Our target is a protein of the phage family, 64 residues long and possibly a single domain of something larger. We design an antibody Fv against it, with a heavy chain (HC) and a light chain (LC), each numbered sequentially from its first residue.

Target sequence: MLDNLEKARQEKNISLVSMATVLGVKYQTLREKINGTSEFKFKEALIIQEEFFPEYEIKFLFKK

Everything here, structures and rankings alike, comes from a model's predictions; nothing has been measured at the bench.

The site is mostly helical. Its center is a run of acids and greasy residues: L46, I47, E50, E51 and F52, with S18, T21 and V22 on one side and K43 on another. The loop residues I14, P54 and E55 complete it. A binder therefore meets negative charge and hydrophobic surface side by side.

Starting design: VH: EVQLLESGGGLVQPGGSLRLSCAASGFTLSGYIMSWVRQAPGKGLEWVSTIYGRSGLTYDAESVKGRFTISRDNSKNTLYLQMNSLRAEDTAVYYCAKDARDPRGTRLGWAFDPWGQGTLVTVSS VL: QSALTQPRSVSGSPGQSVTISCTGTRSDVVDLNYVSWYQQHPGKAPKVIIYDVSKRPSGVPDRFSGSKSGNTASLTISGLQAEDEADYYCSARDGIRLLFGGGTKVTVL

In silico complex, binder last:
């Protein structure tokens, strides 16, 4: 579970659907990546940080 | 006081090349998502290309992919659009635009603020 | 052929309200959660007036408002003034790609 990413997402009221759309993945695939069942590609993490969380450091967001 | 100034437009023949510049002032360009958007005479707005500030990743509209290249020179705080294999349908005013997102947590979404004044590219034989 | 459909024109008298629609032609791929609206006067660059569906940047009058319902975003201009005569564009995302509507000319009668 990527707790820091999920907390940041909830605080900013960013929908999982919007994040999945930006990454070009299905909603369930995004849930699995956030839950830790599968991993984000490095390119995906860069895009998420720059698109939704520019004020956060990427290593903070994706720390387990 | 954030300003964008495009230059480099002009008349060019089909198949030709042109490089547009966008000088940024009032902010450090490399920290922000930057885009080119074009508008053909009497027509609407069309997204052309985007460069991500931190990663430097780039994305192009399908209509220009393989022909246009967005880039930047961080030492000059300047954005570029290299346009090759130009076609008549590339005739447009080309705007550079800054993503309006505030690093301190205010999210302006995928809005552009500000825009430059535009530079006209005419592709005519 | 825009993936975002706007009416070509709308008109209203001073003091009245006009509403511009922006409808995604493929609702399962167009993300209307972050719609922005741009005003463009003749010969000028576009200027953002609404972002994130309904938020106004500083300096934009509160007579401009945005909303969405289902697959349609809307821009409403209340208290219409002569200076509001311009072209208006909606914008939304299809993944990384940006989409613009075809534009709507607002005429003040």
């Amino acid at each position: 579970m990527l707790d820091n990413l999920e907390k940041a997402r909830q605080e900013k009221n960013i929908s999982l659907v919007s994040m999945a759309t930006v990454l070009g993945v299905k909603y369930q695939t995004l849930r699995e990546k956030i839950n830790g069942t599968s991993e984000f590609k490095f390119k995906e993490a860069l895009i998420i940080q720059e698109e939704f969380f520019p004020e956060y450091e990427i290593k903070f967001l994706f720390k387990k | 006081e954030v300003q964008l100034l495009e230059s480099g437009g002009g008349l060019v023949q089909p198949g030709g090349s042109l490089r547009l510049s966008c000088a940024a002032s009032g902010f450090t360009l490399s920290g922000y998502i930057m885009s080119w958007v074009r508008q053909a005479p009497g027509k609407g707005l069309e997204w052309v290309s985007t460069i991500y500030g931190r990663s430097g990743l780039t994305y192009d509209a399908e209509s220009v992919k393989g022909r246009f290249t967005i880039s930047r020179d961080n030492s000059k705080n300047t954005l570029y659009l290299q346009m090759n294999s130009l076609r008549a349908e590339d005739t447009a005013v080309y705007y550079c635009a800054k993503d309006a997102r505030d690093p301190r947590g205010t999210r302006l979404g995928w809005a552009f603020d500000p825009w430059g004044q535009g530079t006209l590219v005419t592709v005519s034989s | 052929q825009s993936a975002l459909t706007q009416p070509r024109s709308v008109s209203g008298s001073p003091g009245q309200s006009v509403t511009i629609s922006c409808t995604g032609t493929r609702s399962d791929v167009v993300d209307l959660n972050y719609v922005s609206w741009y005003q463009q006067h003749p010969g000028k660059a576009p200027k953002v007036i609404i972002y994130d569906v309904s938020k106004r940047p500083s300096g934009v009058p509160d007579r401009f408002s945005g909303s969405k319902s289902g697959n349609t975003a809307s821009l409403t201009i209340s208290g219409l003034q002569a200076e509001d005569e311009a072209d208006y564009y909606c914008s939304a995302r299809d993944g990384i790609r940006l989409l613009f509507g075809g534009g709507t000319k607002v005429t003040v009668l």

In its modelled complex, HC does most of the work. Y52 lies against I47, E50 and E51, L57 covers K43 and I47, and R101 forms a salt bridge with E51. LC adds R93, also salt-bridged to E51, and D31, hydrogen-bonded to S18. This design is the first incumbent, and each mutant is compared with the incumbent of its moment.

The first mutant carries one substitution in CDR-H3, L to Y at position 108 of HC. It ranks level with the incumbent, which stays. Neither L108 nor Y108 holds a steady contact with the target, so a neutral result is unsurprising.

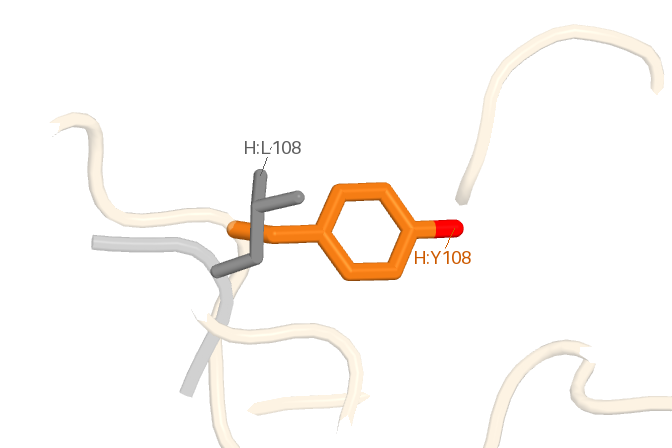
L to Y at position 108 of HC, with the old side chain in gray and the new one in orange; no target residue (blue elsewhere) is close enough to be drawn. These views use one predicted model apiece and draw its polar contacts as dashes; the text goes by what most predictions agree on, which may be fewer bonds.

The next mutant combines Y to R at position 59 of HC, in CDR-H2, with three LC substitutions in CDR-L3: R to S at 93, G to L at 95 and I to L at 96. It ranks lower, and the incumbent stays. Y59 had covered the target's I47 and R93 had paired with E51, while G95 and I96 made only marginal contacts. The model cannot place the mutant reliably. Serine has no charge to offer E51, which probably hurts, but the four changes cannot be separated.

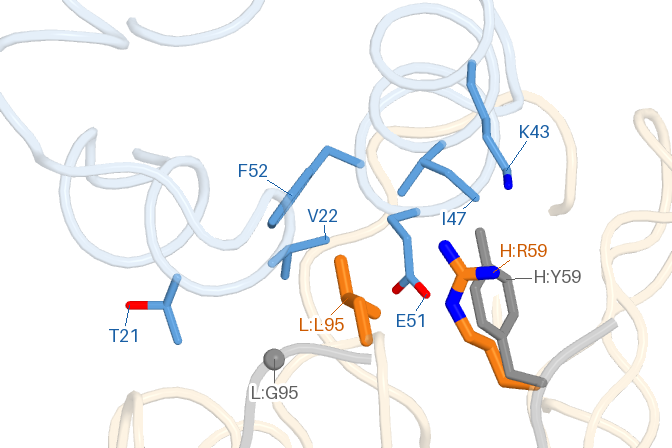
Y to R at position 59 of HC and G to L at position 95 of LC, laid onto the earlier design's pose, near the target's T21, V22, K43, I47, E51 and F52.

Now a single substitution in CDR-H2: S to R at position 55 of HC. This mutant ranks lower and is dropped. S55 is small and rests against the target's L46. With arginine there, the model gives no trustworthy placement; perhaps so large and charged a side chain suits the spot beside a leucine poorly.

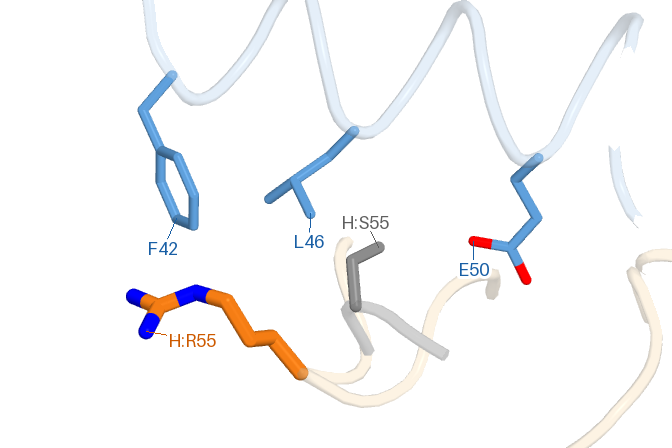
S to R at position 55 of HC, laid onto the earlier design's pose, near the target's F42, L46 and E50.

Four substitutions come together next: on HC, I to F at 33 (CDR-H1), R to K at 54 (CDR-H2) and L to Y at 108 (CDR-H3); on LC, V to L at 53 (CDR-L2). The mutant ranks higher and becomes the incumbent, with all four carried forward. F33 reaches both E50 and E51, where I33 touched only E50. K54 keeps its backbone hydrogen bond to E50 but loses the arginine's bond to the backbone of P54. Y108 now lies on V22 and F52, while L53 of LC touches nothing. Some contacts from L57 and W110 disappear. The larger aromatic surface at 33 and 108 may help, though no single change can claim the credit.

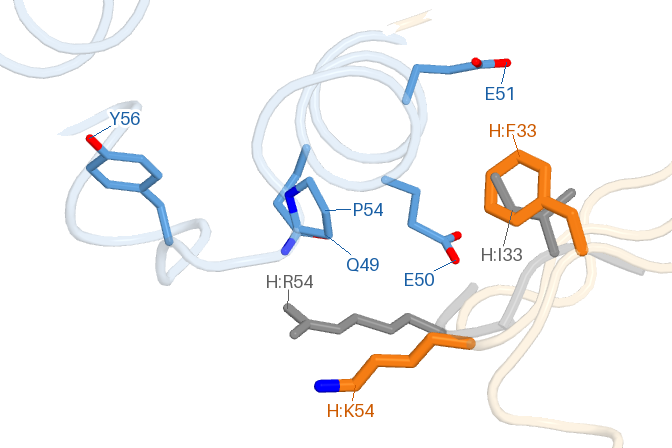
I to F at position 33 and R to K at position 54 of HC, near the target's Q49, E50, E51, P54 and Y56.

Position 55 of HC returns, this time S to Y, together with D to Y at position 28 of LC, in CDR-L1. The mutant ranks far lower; the incumbent holds. In the incumbent, S55 hydrogen-bonds to E50 through both its backbone and its side chain, whereas D28 only grazes T21. The new pose is unreliable. Tyrosine's bulk is a likely problem at 55, but the D28 change is confounded with it.

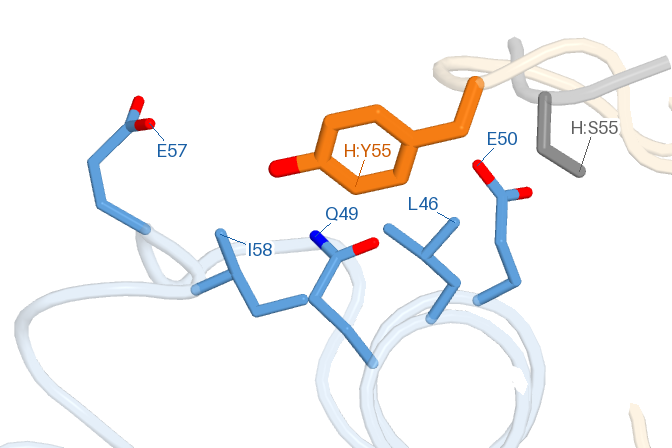
S to Y at position 55 of HC, near the target's L46, Q49, E50, E57 and I58.

What about a positive charge facing E50? One mutant pairs S to K at position 55 of HC with P to K at position 103, in CDR-H3. Far lower is where it ranks, and neither substitution is kept. Opposite charge alone does not rescue position 55, it seems, and the serine's hydrogen bonds to E50 are no longer reliably modelled. P103 had only a slight contact with P54, but its share in the drop is unknown.

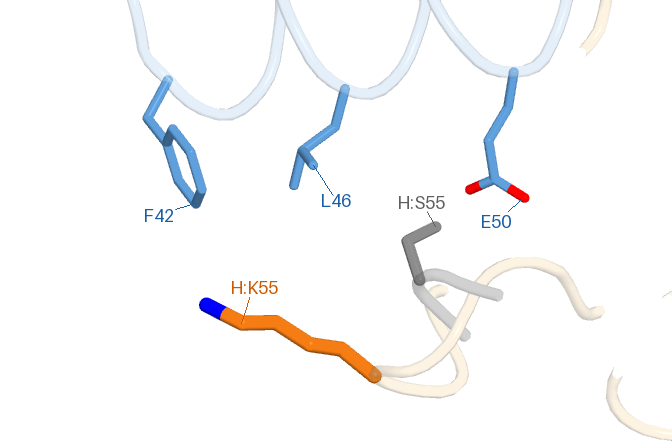
S to K at position 55 of HC, laid onto the earlier design's pose, near the target's F42, L46 and E50.

The most conservative test of LC is R to K at position 93, in CDR-L3. On its own, it ranks lower than the incumbent, so R93 stays. Both side chains are positive, and both form the salt bridge with E51. The listed contacts therefore do not explain the loss.

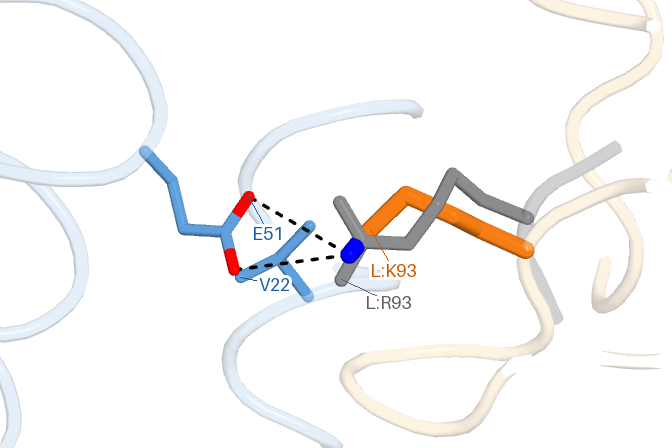
R to K at position 93 of LC, near the target's V22 and E51.

Another mutant makes three substitutions on HC, S to G at 55, R to K at 101 and Y to H at 108, and one on LC, I to P at 96. It ranks far lower, leaving the incumbent in place. At stake were S55's bonds to E50, R101's salt bridge with E51, Y108's cover over V22 and F52, and I96's contact with V22. None is reliably placed afterward. Glycine has no side chain with which to hydrogen-bond, a plausible part of the loss, but four changes at once isolate nothing.

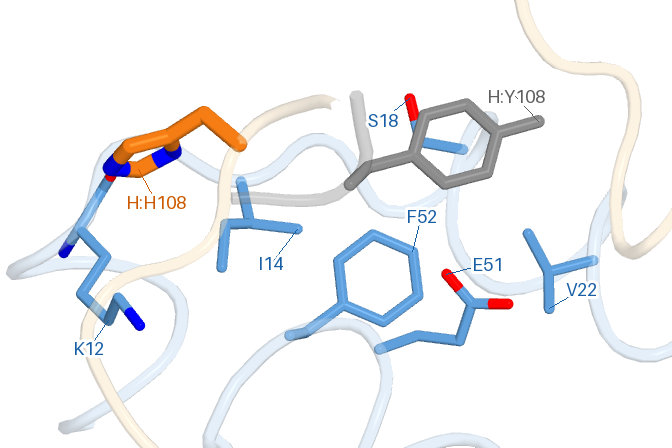
Y to H at position 108 of HC, laid onto the earlier design's pose, near the target's K12, I14, S18, V22, E51 and F52.

Consider G to E at position 53 of HC, in CDR-H2, right beside the target's E50. The mutant ranks higher and takes over as incumbent. This is a surprise on charge alone, since an acid now sits near an acid. Still, the backbone of E53 hydrogen-bonds to E50, where G53 made little contact, and L57, R107 and Y108 gain contacts with L46 or E51. Those gains may outweigh the repulsion.

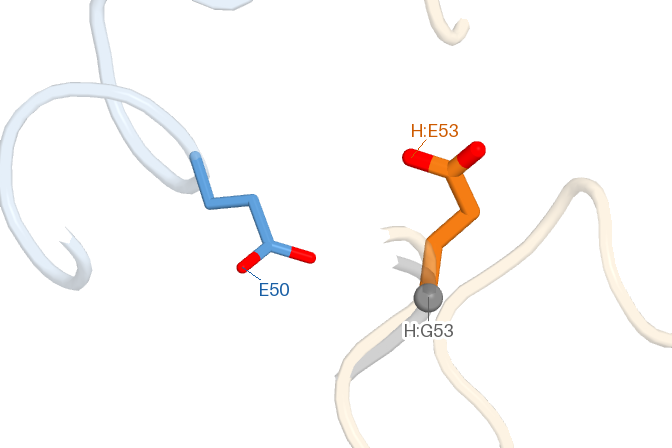
G to E at position 53 of HC, near the target's E50.

From this incumbent come three HC substitutions, S to G at 55, R to S at 107 and Y to F at 108, plus R to K at position 93 of LC. The result ranks far lower, and none is kept. R107 had lain against E51 and bonded to it backbone to backbone; Y108 did the same while also covering S18, V22 and F52. In the mutant, the binder sits differently on the target and all four positions lose their steady contacts. Losing R107's charge beside E51 may contribute, though the changes cannot be told apart.

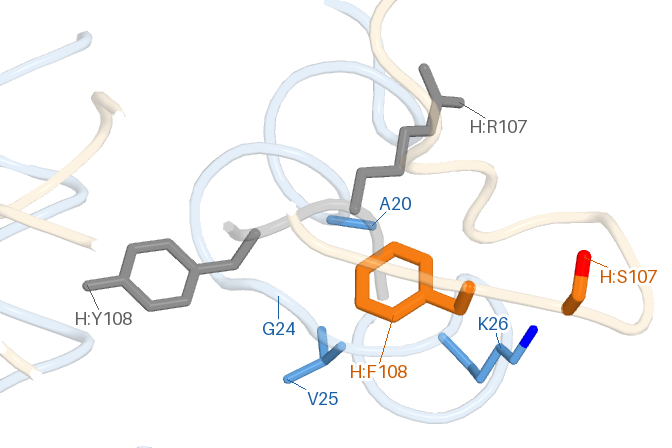
R to S at position 107 and Y to F at position 108 of HC, with the old binder laid onto the new pose, near the target's A20, G24, V25 and K26.

Three HC substitutions, S to K at 55, L to F at 57 and Y to Q at 108, join G to A at position 95 of LC. Again the mutant ranks far lower, and the incumbent remains. L57 had covered K43 and L46, and Y108 its broad patch around F52; G95 was peripheral. No dependable pose emerges. Glutamine lacks tyrosine's aromatic ring, which likely matters beside V22 and F52, but the blame is shared.

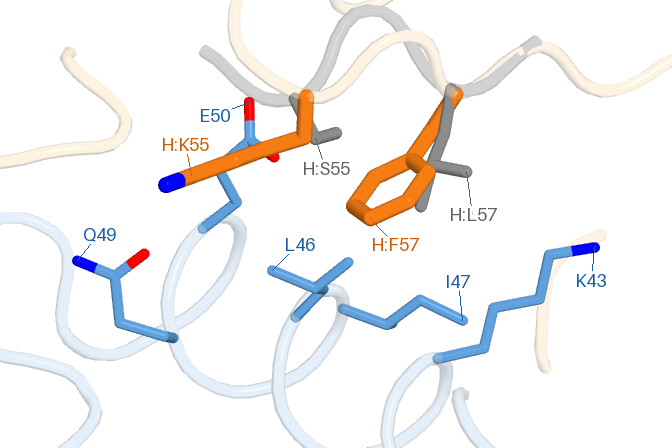
S to K at position 55 and L to F at position 57 of HC, laid onto the earlier design's pose, near the target's K43, L46, I47, Q49 and E50.

Position 53 of HC changes once more, E to A, alongside R to A at position 97 of LC, in CDR-L3. The pair ranks higher and is carried forward as the new incumbent. A53 keeps the backbone hydrogen bond to E50 without the acidic side chain, so relief of like-charge repulsion is a reasonable inference. R97 had no steady contact before, nor does A97, yet its contribution is untested. W110 gives up its packing against E51.

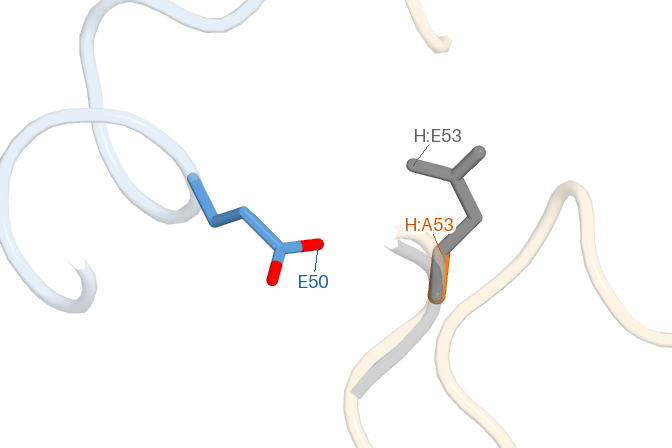
E to A at position 53 of HC, near the target's E50.

Two arginines go next: R to G at position 104 of HC, in CDR-H3, and R to N at position 93 of LC. The mutant ranks far lower, so both arginines stay. R104 only skims P54 and E55, while R93 holds the salt bridge with E51. Asparagine is neutral and cannot replace that bridge, a probable cost, although the R104 change came with it.

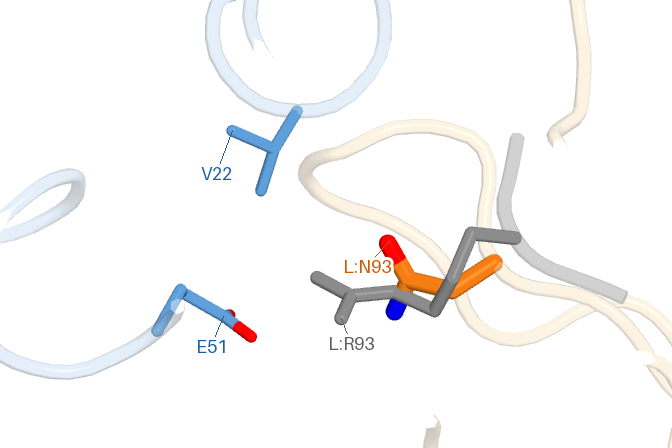
R to N at position 93 of LC, laid onto the earlier design's pose, near the target's V22 and E51.

One substitution stands alone here, T to E at position 106 of HC, in CDR-H3. It ranks far lower, and T106 is retained. T106 rests on the target's F52; E106 has no steady contact. R101 regains its salt bridge with E51, but R107 loses its contacts with E51, and L57 its packing on L46. A charged side chain is probably a poor partner for phenylalanine's greasy ring.

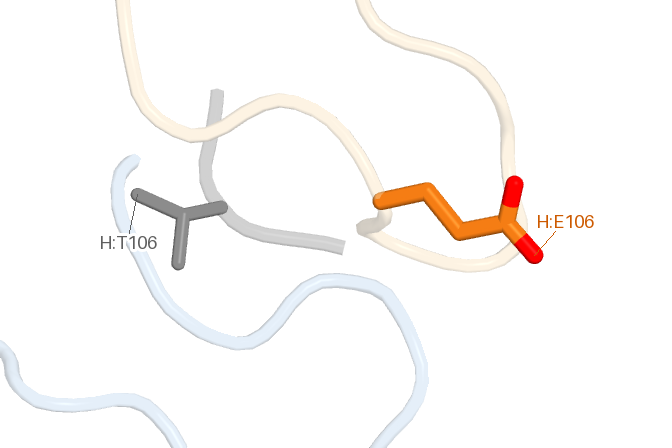
T to E at position 106 of HC, with the old binder laid onto the new pose; no target residue is close enough to be drawn.

The last mutant has K to R at position 54 of HC and F to L at position 112, in CDR-H3. It ranks far lower, and the incumbent stands. K54 bonds to E50 through its backbone and packs on it, while F112 has no steady target contact. Arginine keeps the positive charge, so charge does not account for the drop, and the unreliable pose leaves the cause open.

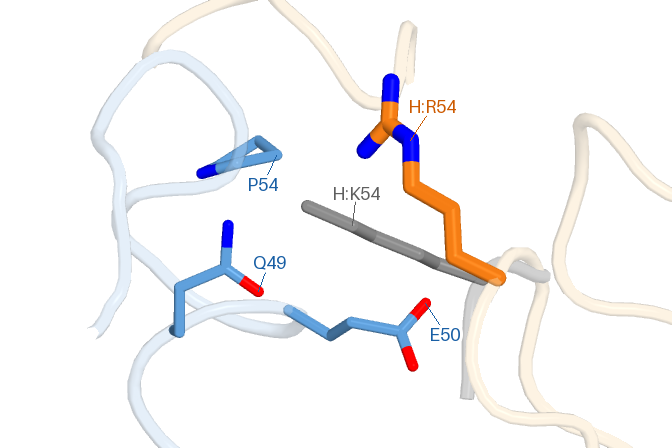
K to R at position 54 of HC, laid onto the earlier design's pose, near the target's Q49, E50 and P54.

The overall best is therefore the mutant with A53 on HC and A97 on LC, which also carries F33, K54 and Y108 on HC and L53 on LC. It ranks far higher than the starting design, and the model is confident of its interface.

Final design: VH: EVQLLESGGGLVQPGGSLRLSCAASGFTLSGYFMSWVRQAPGKGLEWVSTIYAKSGLTYDAESVKGRFTISRDNSKNTLYLQMNSLRAEDTAVYYCAKDARDPRGTRYGWAFDPWGQGTLVTVSS VL: QSALTQPRSVSGSPGQSVTISCTGTRSDVVDLNYVSWYQQHPGKAPKVIIYDLSKRPSGVPDRFSGSKSGNTASLTISGLQAEDEADYYCSARDGIALLFGGGTKVTVL

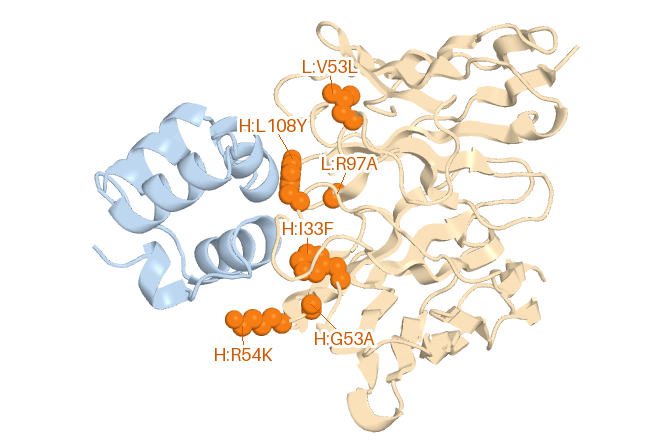
The whole final complex, with the target in pale blue, the binder in pale orange and the side chains that differ from the start as orange spheres.

What does this target want from a binder? The predictions favor a heavy chain that meets E50 and E51 closely while covering the greasy residues around them. At HC 55, keep serine: arginine alone ranks lower, and mutants with tyrosine, lysine or glycine there all rank far lower, though always with other changes. At HC 53, a backbone bond to E50 seems to be what counts; glutamate improves on glycine, and alanine does better still, with the LC change at 97 alongside.

At HC 106, keep a small, uncharged side chain against F52, since glutamate alone costs a great deal. At HC 108, tyrosine suits V22 and F52 in the best designs, yet it is neutral by itself in the starting design, and histidine, phenylalanine and glutamine were tried only in combinations. Phenylalanine at HC 33 and lysine at HC 54 belong to the best design, with their separate value unproven.

On LC, arginine at 93 is the choice facing E51: even lysine ranks lower, and serine and asparagine appear only in mutants that lose ground. Positive charge near the acids is useful, then, but not everywhere, as lysine and arginine at HC 55 show. Above all, avoid bulk at HC 55, acid against F52, and the loss of arginine at LC 93.